Reading the interface of a nanobody designed against a staphylococcal exotoxin

The target is an exotoxin from Staphylococcus, possibly just one domain of it: MFGFVSNPSLQVKKVDAKNGFSINELFFIQKEEVSLKELDFKIRKLLIEKYRLYKGTSDKGRIVINMKDEKKHEIDLSEKLSFERMFDVMDSKQIKNIEVNLN

The starting binder is a nanobody of 124 residues: DVQLVESGGGLVQPGGSLRLSCAYSGSGFRLIFMDWYRQAPGKERELVAGINVRLPNYADSTNYADSVKGRFTISRDSAKNTVYLQMNSLKPEDTAVYYCNAFATRGGGYYDYWGQGTQVTVSS

Backbone model:
């Protein structure tokens, strides 16, 4: 809980006839400058280990990183992050929130 | 590969108890979740209870279907490589084949592994 630079809200939403949910939590970032590679890795790891991403037939979804200046970084969970996008960096304090849609 | 062996199923009267066990073995994998599913005749397989073996101290490391909350308890003995489902206050609607499931990472991929199932019958 301590030793972080930024803690944007992370909303994880899954639409499902029986087992849908929408959960909000804080996502702690320990660096002022953070790469898209690091965010992709850490968010996917959370989604896999906590929200059951890729279990069974669960292989679709999107991460949307919303910036305070209204720019967005979108990651398709059915694909690996492309090599050229891995080195995109951003100021972690300029992240407004993170939205994840699972299905 | 991961091998899962369920045991502990059987015939029990309503209100009774059973303890299911799932012994897991194998190498070259790292477990993330261990779950119990069940399937009654003519119905879809449903999650009954799950335990997060990667993050055991995290809040909500266990979860339960609403129909079993307060009656069933999932637990793990990592020293014995075994996951348990303690089933109390059993009802006829709990009658089903119960399956152990492991969700694991191996070689950068993610995989579900299933046991053969154990029959639980609660006679009315």
């Amino acid at each position: 809980m301590f030793g972080f630079v930024s803690n944007p809200s992370l909303q994880v939403k899954k639409v499902d006839a029986k087992n849908g949910f929408s959960i909000n939590e804080l996502f702690f970032i320990q660096k002022e400058e953070v790469s898209l590679k690091e965010l992709d890795f850490k968010i996917r790891k959370l989604l896999i280990e906590k929200y059951r991403l890729y279990k069974g037939t669960s292989d679709k979804g999107r991460i949307v990183i919303n910036m305070k200046d209204e720019k967005k970084h979108e990651i398709d969970l059915s694909e690996k992050l492309s090599f050229e996008r891995m080195f995109d960096v951003m100021d972690s304090k300029q992240i407004k929130n993170i939205e994840v849609n699972l299905n | 590969d991961v091998q899962l062996v369920e045991s502990g199923g059987g015939l029990v009267q309503p209100g009774g108890s059973l303890r299911l066990s799932c012994a897991y073995s194998g190498s070259g994998f790292r477990l993330i979740f261990m779950d119990w599913y069940r399937q009654a005749p003519g119905k879809e397989r449903e999650l009954v209870a799950g335990i997060n073996v990667r993050l055991p101290n995290y809040a909500d490391s266990t979860n339960y279907a609403d129909s079993v909350k307060g009656r069933f308890t999932i637990s793990r003995d990592s020293a014995k490589n075994t996951v348990y489902l303690q089933m109390n206050s059993l009802k006829p609607e709990d009658t089903a084949v119960y399956y152990c499931n492991a969700f694991a990472t191996r070689g950068g991929g993610y995989y579900d592994y299933w046991g053969q199932g154990t029959q639980v019958t609660v006679s009315s």

The site centres on the target's helical residues K45, L46, I48, E49, K50 and Y51, together with loop residues K18, N19, R52 and K55 and strand residues F21 and I23. Both chains are numbered sequentially, without an antibody numbering scheme. All structures and outcomes here are computed, with no affinity measurement behind them.

At the start, the binder's I32 and F33 in CDR1 and R54 in CDR2 gather around target E49, while its Y58 meets target K50. The binder's D35, Y37, N101, F103 and D112 surround target K55. Each candidate is compared with the template, the best design so far. Substitutions always refer to binder positions.

The first candidate changes I to F at position 32 and D to R at position 35, and it ranks worse. In the template, I32 rests against target E49 and D35 forms salt bridges with target R52 and K55. The candidate has no reliable pose, so its new contacts are unknown. Arginine facing two positive residues is a plausible problem, but the two substitutions cannot be separated.

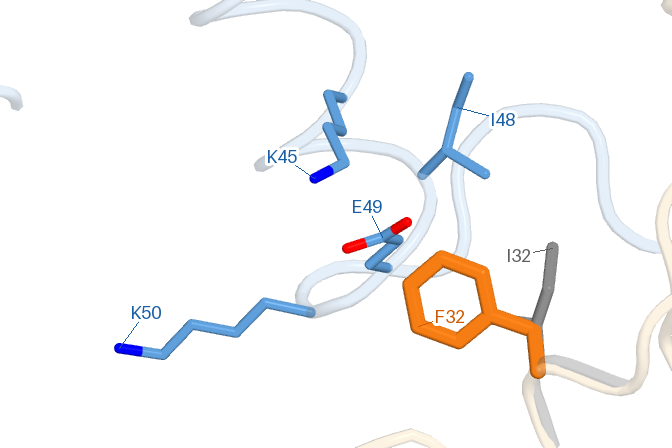
I to F at position 32, overlaid on the template's pose near target K45, I48, E49 and K50, with the old side chain gray, the new one orange and target residues blue. Each close-up shows one of several predicted models, with close polar atoms joined by dashes; the text goes by what most predictions agree on, which may be fewer bonds.

Changing Y to W at position 58 is predicted to impair binding. The tyrosine lies against target K50 and hydrogen bonds to it, whereas the tryptophan variant cannot be placed with confidence. The larger double ring may fit this spot poorly.

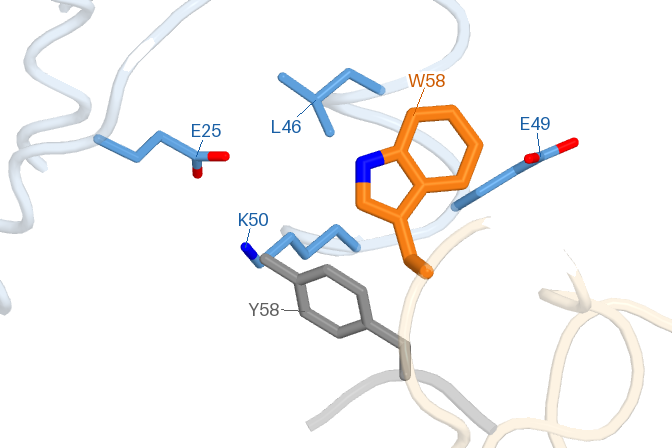
Y to W at position 58, overlaid on the template's pose near target E25, L46, E49 and K50.

With R to N at position 54, the design ranks far better. The arginine had a salt bridge with target E49, which the asparagine only grazes. However, the binder's R30 now pairs with E49, despite coming close to the like-charged target K45, and binder F33 reaches target K55. Binder Y37, F103 and D112 each lose a contact. Shortening residue 54 may let the loops settle more favorably, so giving up a salt bridge need not be costly. This candidate becomes the template.

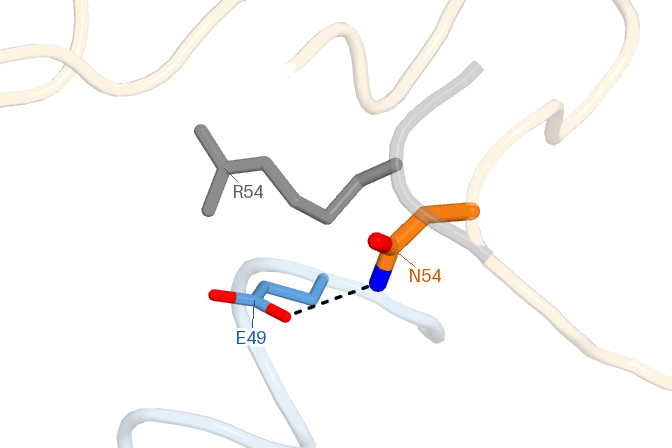
R to N at position 54, beside target E49.

Replacing N with Y at position 101 in CDR3 is expected to reduce affinity sharply. The asparagine hydrogen bonds to target K55, and with tyrosine no dependable pose emerges. A large ring probably crowds the polar groups around that lysine.

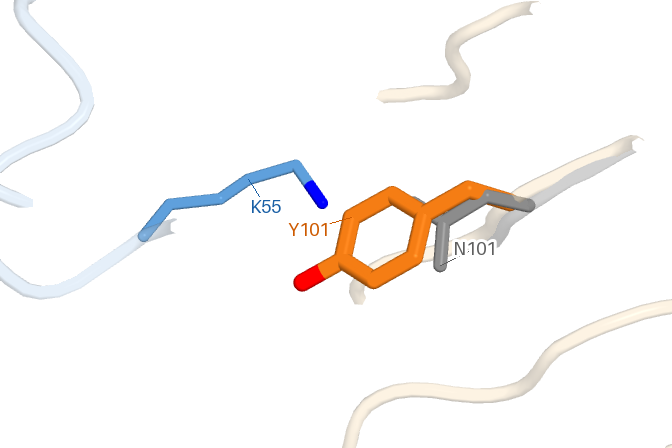
N to Y at position 101, overlaid on the template's pose near target K55.

Next comes Y to F at position 110, also in CDR3, which ranks far worse. In the current template, the tyrosine covers target I48 and E49 and hydrogen bonds to E49. Phenylalanine leaves the binding arrangement uncertain. Since only the hydroxyl is removed, that hydrogen bond is likely to matter.

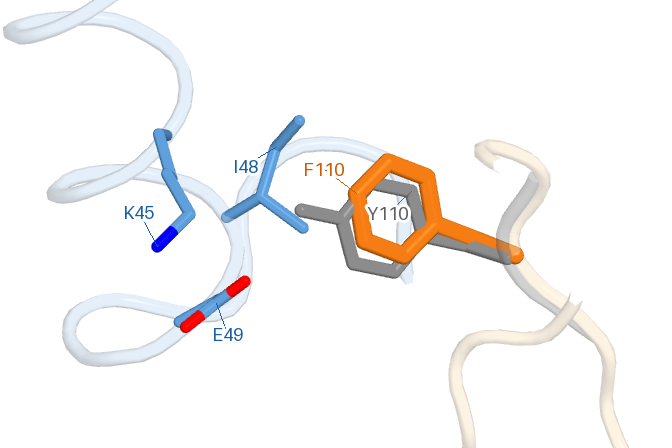
Y to F at position 110, overlaid on the template's pose near target K45, I48 and E49.

The pairing of D to Q at position 35 with N to D at position 101 is predicted to be highly damaging. It removes the acid that bridges target R52 and K55 and turns another partner of K55 into an acid. No trustworthy pose results, which suggests that the charge cannot simply be moved, although either substitution could be responsible.

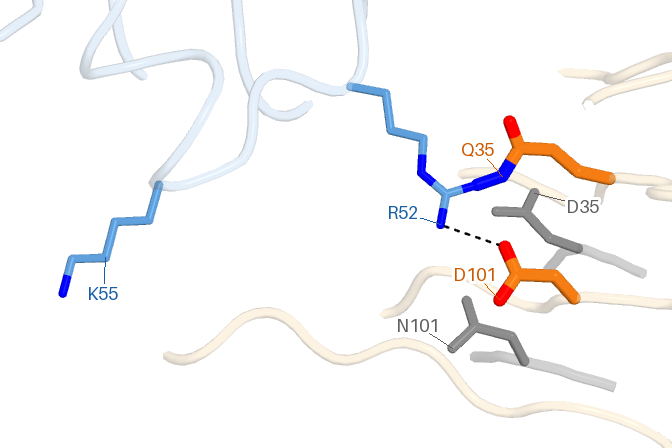
D to Q at position 35 and N to D at position 101, with target R52 and K55.

A candidate with Y to M at position 110 also ranks far worse. Methionine could in principle cover target I48, but it has neither the flat ring nor a hydroxyl for target E49, and the complex is not confidently modelled. Hydrophobic character alone seems insufficient here.

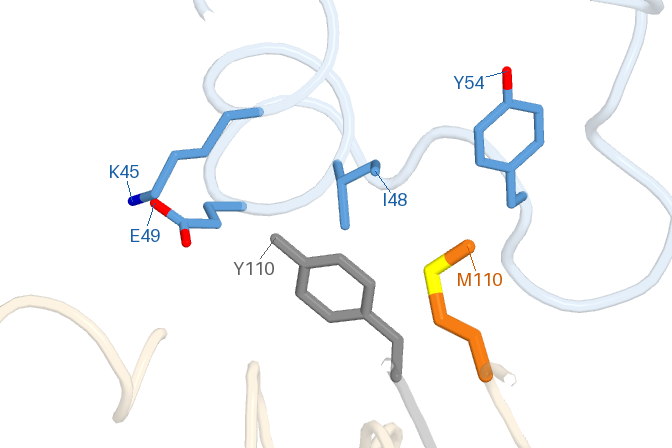
Y to M at position 110, with target K45, I48, E49 and Y54.

Combining I to Y at position 32 with F to Y at position 103 is predicted to impair binding severely. The isoleucine touches target E49, and the phenylalanine lies against target I48 and K55. Both replacements add size and polarity, but without a credible pose neither can be singled out.

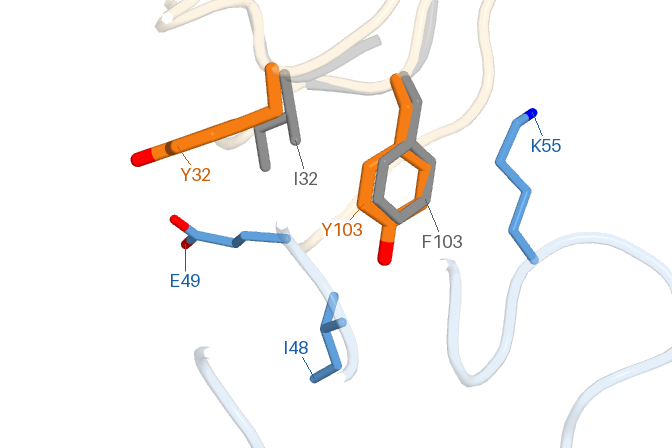
I to Y at position 32 and F to Y at position 103, overlaid on the template's pose near target I48, E49 and K55.

Changing F to E at position 33 and F to L at position 103 is expected to reduce affinity greatly. Two rings that flank target K55 disappear, and the candidate finds no clear placement. Glutamate might seem suited to target R52 and K55, but F33 also leans on target E49, where an acid could be repelled.

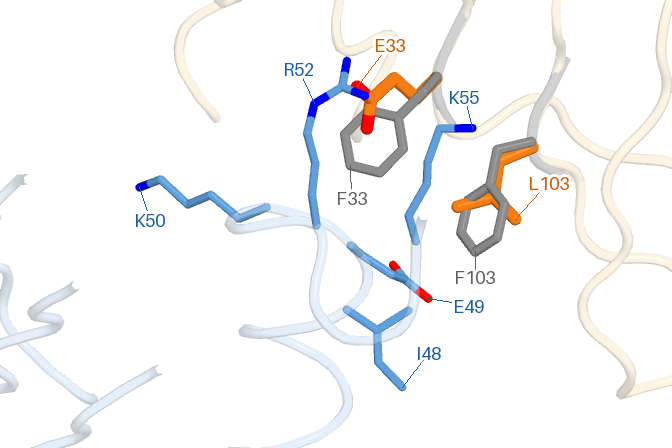
F to E at position 33 and F to L at position 103, overlaid on the template's pose near target I48, E49, K50, R52 and K55.

When F to W at position 33 accompanies D to Q at position 112, the design ranks far worse. The first enlarges the ring among target E49, R52 and K55, and the second removes the charge behind a salt bridge to K55. The pose is unreliable, and crowding, lost attraction or both could be the cause.

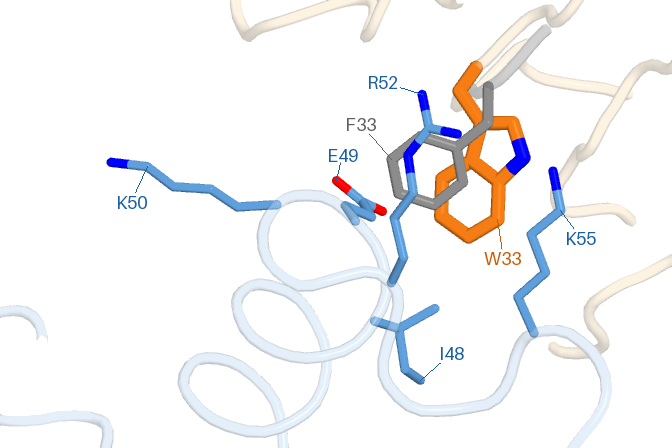
F to W at position 33, with target I48, E49, K50, R52 and K55.

On its own, D to Q at position 35 is predicted to be very damaging. Glutamine can hydrogen bond, but it is longer and neutral, so it cannot reproduce the salt bridges to target R52 and K55. Again there is no settled pose. This substitution alone could account for the earlier result with D101, and it points to a need for an acid here.

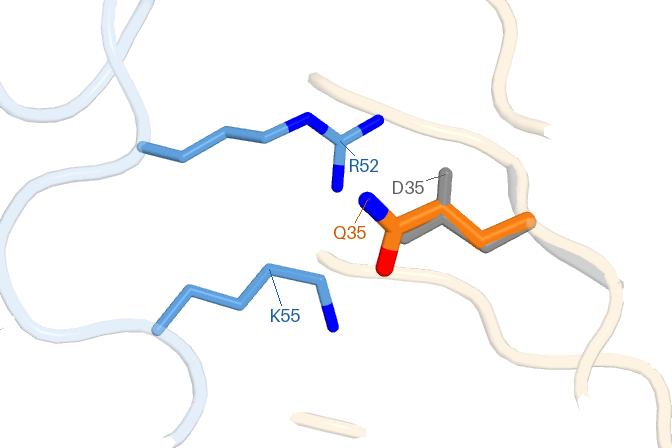
D to Q at position 35, overlaid on the template's pose near target R52 and K55.

The candidate carrying F to Y at position 33 and I to Y at position 51 is predicted to improve binding. Y33 keeps the ring contacts with target E49, R52 and K55 and adds hydrogen bonds to the backbone of target I48, E49, K50 and R52. Carbonyls at the end of a helix often lack partners, which may suit a hydroxyl. Binder residue 51 only brushes target R52 before and after, while framework Y37 gains a hydrogen bond to target K55. The contacts point toward Y33, though it is not tested alone. Both substitutions enter the template.

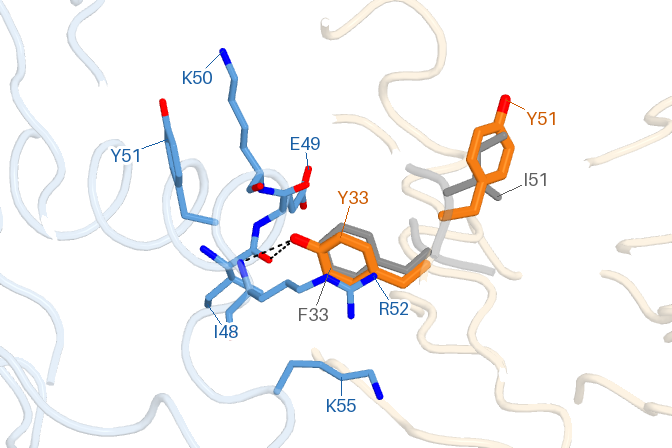
F to Y at position 33 and I to Y at position 51, with target I48, E49, K50, Y51, R52 and K55.

Introducing L to Y at position 55 and F to Y at position 103 is expected to enhance affinity. The leucine touched target K50, and the tyrosine spans both E49 and K50, plausibly laying its ring along their carbon chains. Y103 stays on target K55 but leaves I48. Binder Y58 adds contacts with target I23 and Y51, and binder N52 shifts its hydrogen bond from the backbone of target E49 to that of K50. Both substitutions are carried forward and share the credit. Tyrosine at 103 is evidently acceptable in this setting, which casts suspicion on Y32 in the earlier pair.

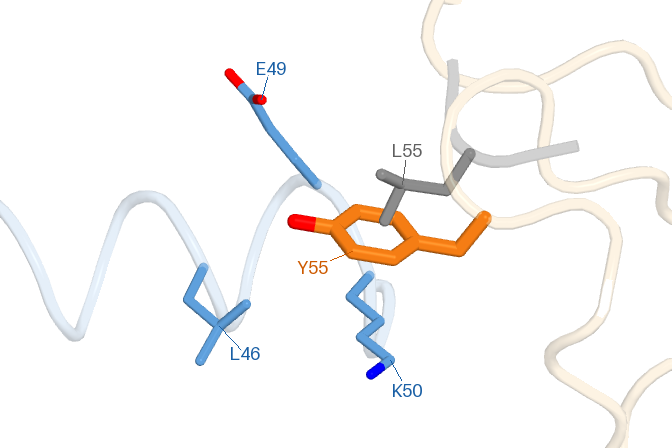
L to Y at position 55, with target L46, E49 and K50.

With G to E at position 50 and Y to F at position 58, the design ranks about the same. The glycine hardly reached target R52, whereas the glutamate forms a salt bridge with it. F58 retains the contacts with target I23, K50 and Y51, suggesting that the ring matters more than its hydroxyl. The new salt bridge brings no net gain, though opposing effects could cancel. The template stays.

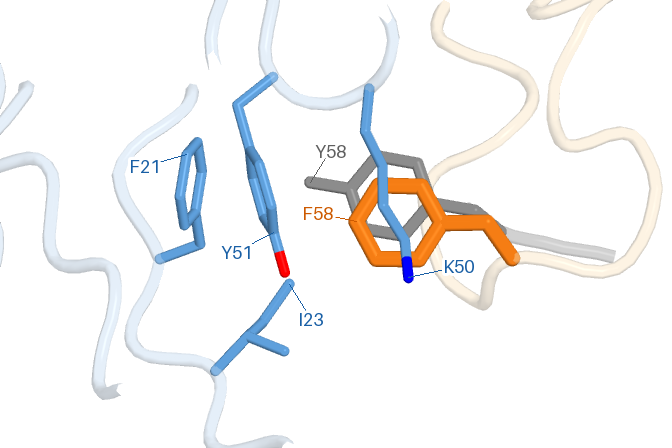
Y to F at position 58, with target F21, I23, K50 and Y51.

Substituting Y to N at position 33 ranks worse. The template's tyrosine hydrogen bonds to the target backbone from I48 through R52, but asparagine merely skims target R52 and K55. It is probably too short to deliver a polar group to that backbone, and it lacks the ring's packing surface.

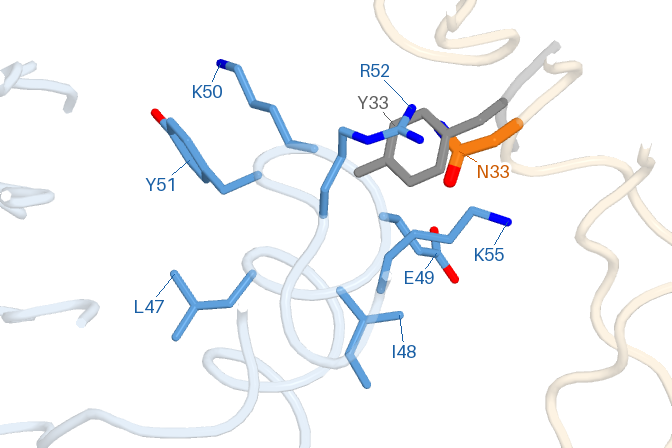
Y to N at position 33, with target L47, I48, E49, K50, Y51, R52 and K55.

A change of Y to R at position 110 is predicted to impair binding. Arginine keeps contact with target I48 but loses both the packing and the hydrogen bond with E49, forming no salt bridge despite the opposite charge. New contacts from binder N54, Y55 and Y103 to target E49, L46 and Y54, respectively, do not compensate. Geometry seems to count for more than charge here.

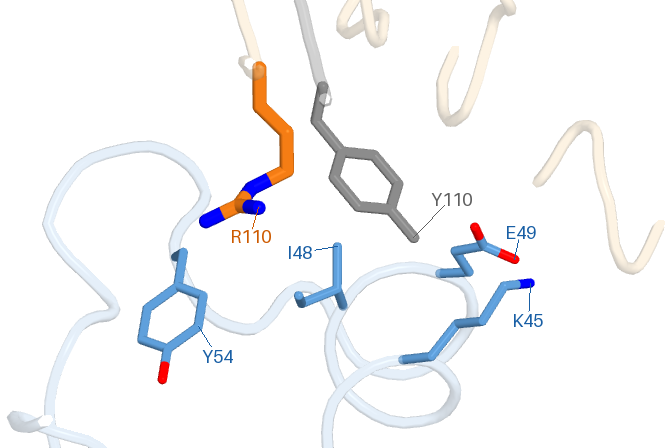
Y to R at position 110, with target K45, I48, E49 and Y54.

Together, I to M at position 32 and Y to E at position 33 rank far worse. Both original residues touch target E49, and the variant yields no convincing pose. Glutamate would bring a negative charge toward backbone carbonyls that need a donor, a likely mismatch, although the methionine may contribute.

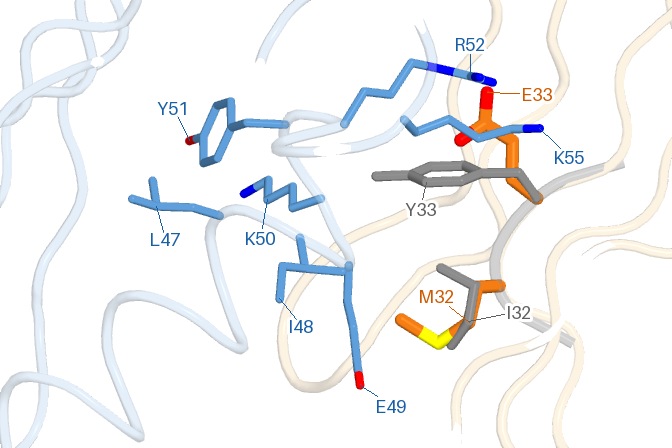
I to M at position 32 and Y to E at position 33, overlaid on the template's pose near target L47, I48, E49, K50, Y51, R52 and K55.

Pairing G to Y at position 50 with Y to F at position 110 is expected to reduce affinity. The new tyrosine settles against target R52, but binder Y33 loses contact with target K55. F110 holds on to target I48 while losing E49, which agrees with the other replacements at 110, though position 50 may share the blame.

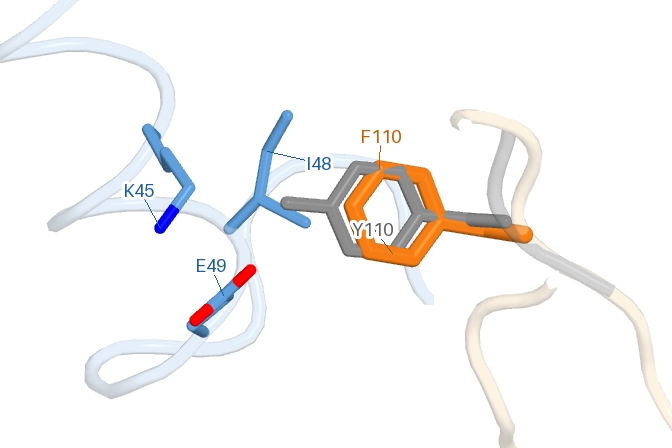
Y to F at position 110, with target K45, I48 and E49.

The combination of Y to W at position 33 and Y to T at position 58 is predicted to be strongly damaging. Tryptophan lies against target K50 and R52, but of the backbone hydrogen bonds it keeps only the one to E49. Threonine makes no lasting contact where the ring met target I23, K50 and Y51. Binder N52 returns to the backbone of target E49, and binder N54 bonds to that residue too, apparently without offsetting the losses.

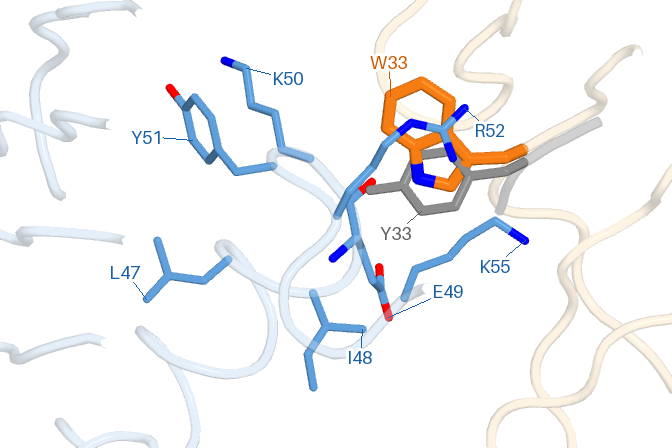
Y to W at position 33, with target L47, I48, E49, K50, Y51, R52 and K55.

The best design overall carries R to N at position 54, F to Y at 33, I to Y at 51, L to Y at 55 and F to Y at 103. It ranks far better than the start, and its predicted interface is moderately confident.

Its sequence is: DVQLVESGGGLVQPGGSLRLSCAYSGSGFRLIYMDWYRQAPGKERELVAGYNVNYPNYADSTNYADSVKGRFTISRDSAKNTVYLQMNSLKPEDTAVYYCNAYATRGGGYYDYWGQGTQVTVSS

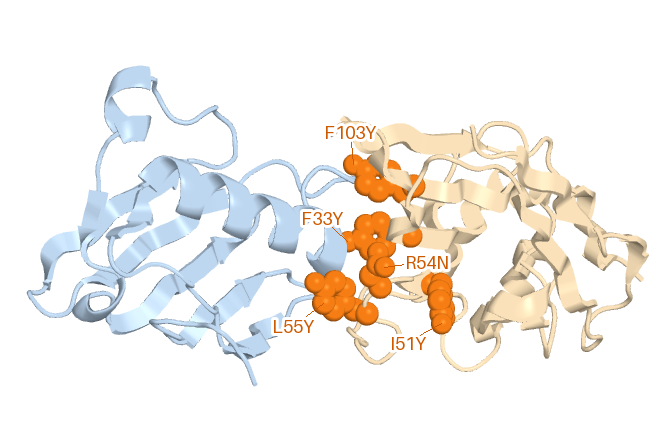
The whole final complex, with the target pale blue, the binder pale orange and side chains that differ from the start as orange spheres.

For this target, the predictions favor polar partners around R52 and K55 and aromatic rings along the helix. In the binder, that means aspartate at 35 for both basic residues and a small polar residue at 101 for K55, supported by Y37, Y103 and D112. Tyrosine is favored at 33, where it reaches the target backbone, and at 110, where it covers target I48 and bonds to E49. A single ring suits 58, asparagine is preferred to arginine at 54, and tyrosine at 55 is favorable in combination with Y103.

The predictions argue against removing the acid at 35, putting a bulky ring at 101, using tryptophan at 58 or replacing the tyrosines at 33 and 110. Keeping isoleucine at 32 is prudent, though it is only ever changed in pairs. Across the site, an opposite charge or an extra contact appears to help only when it fits the surrounding geometry.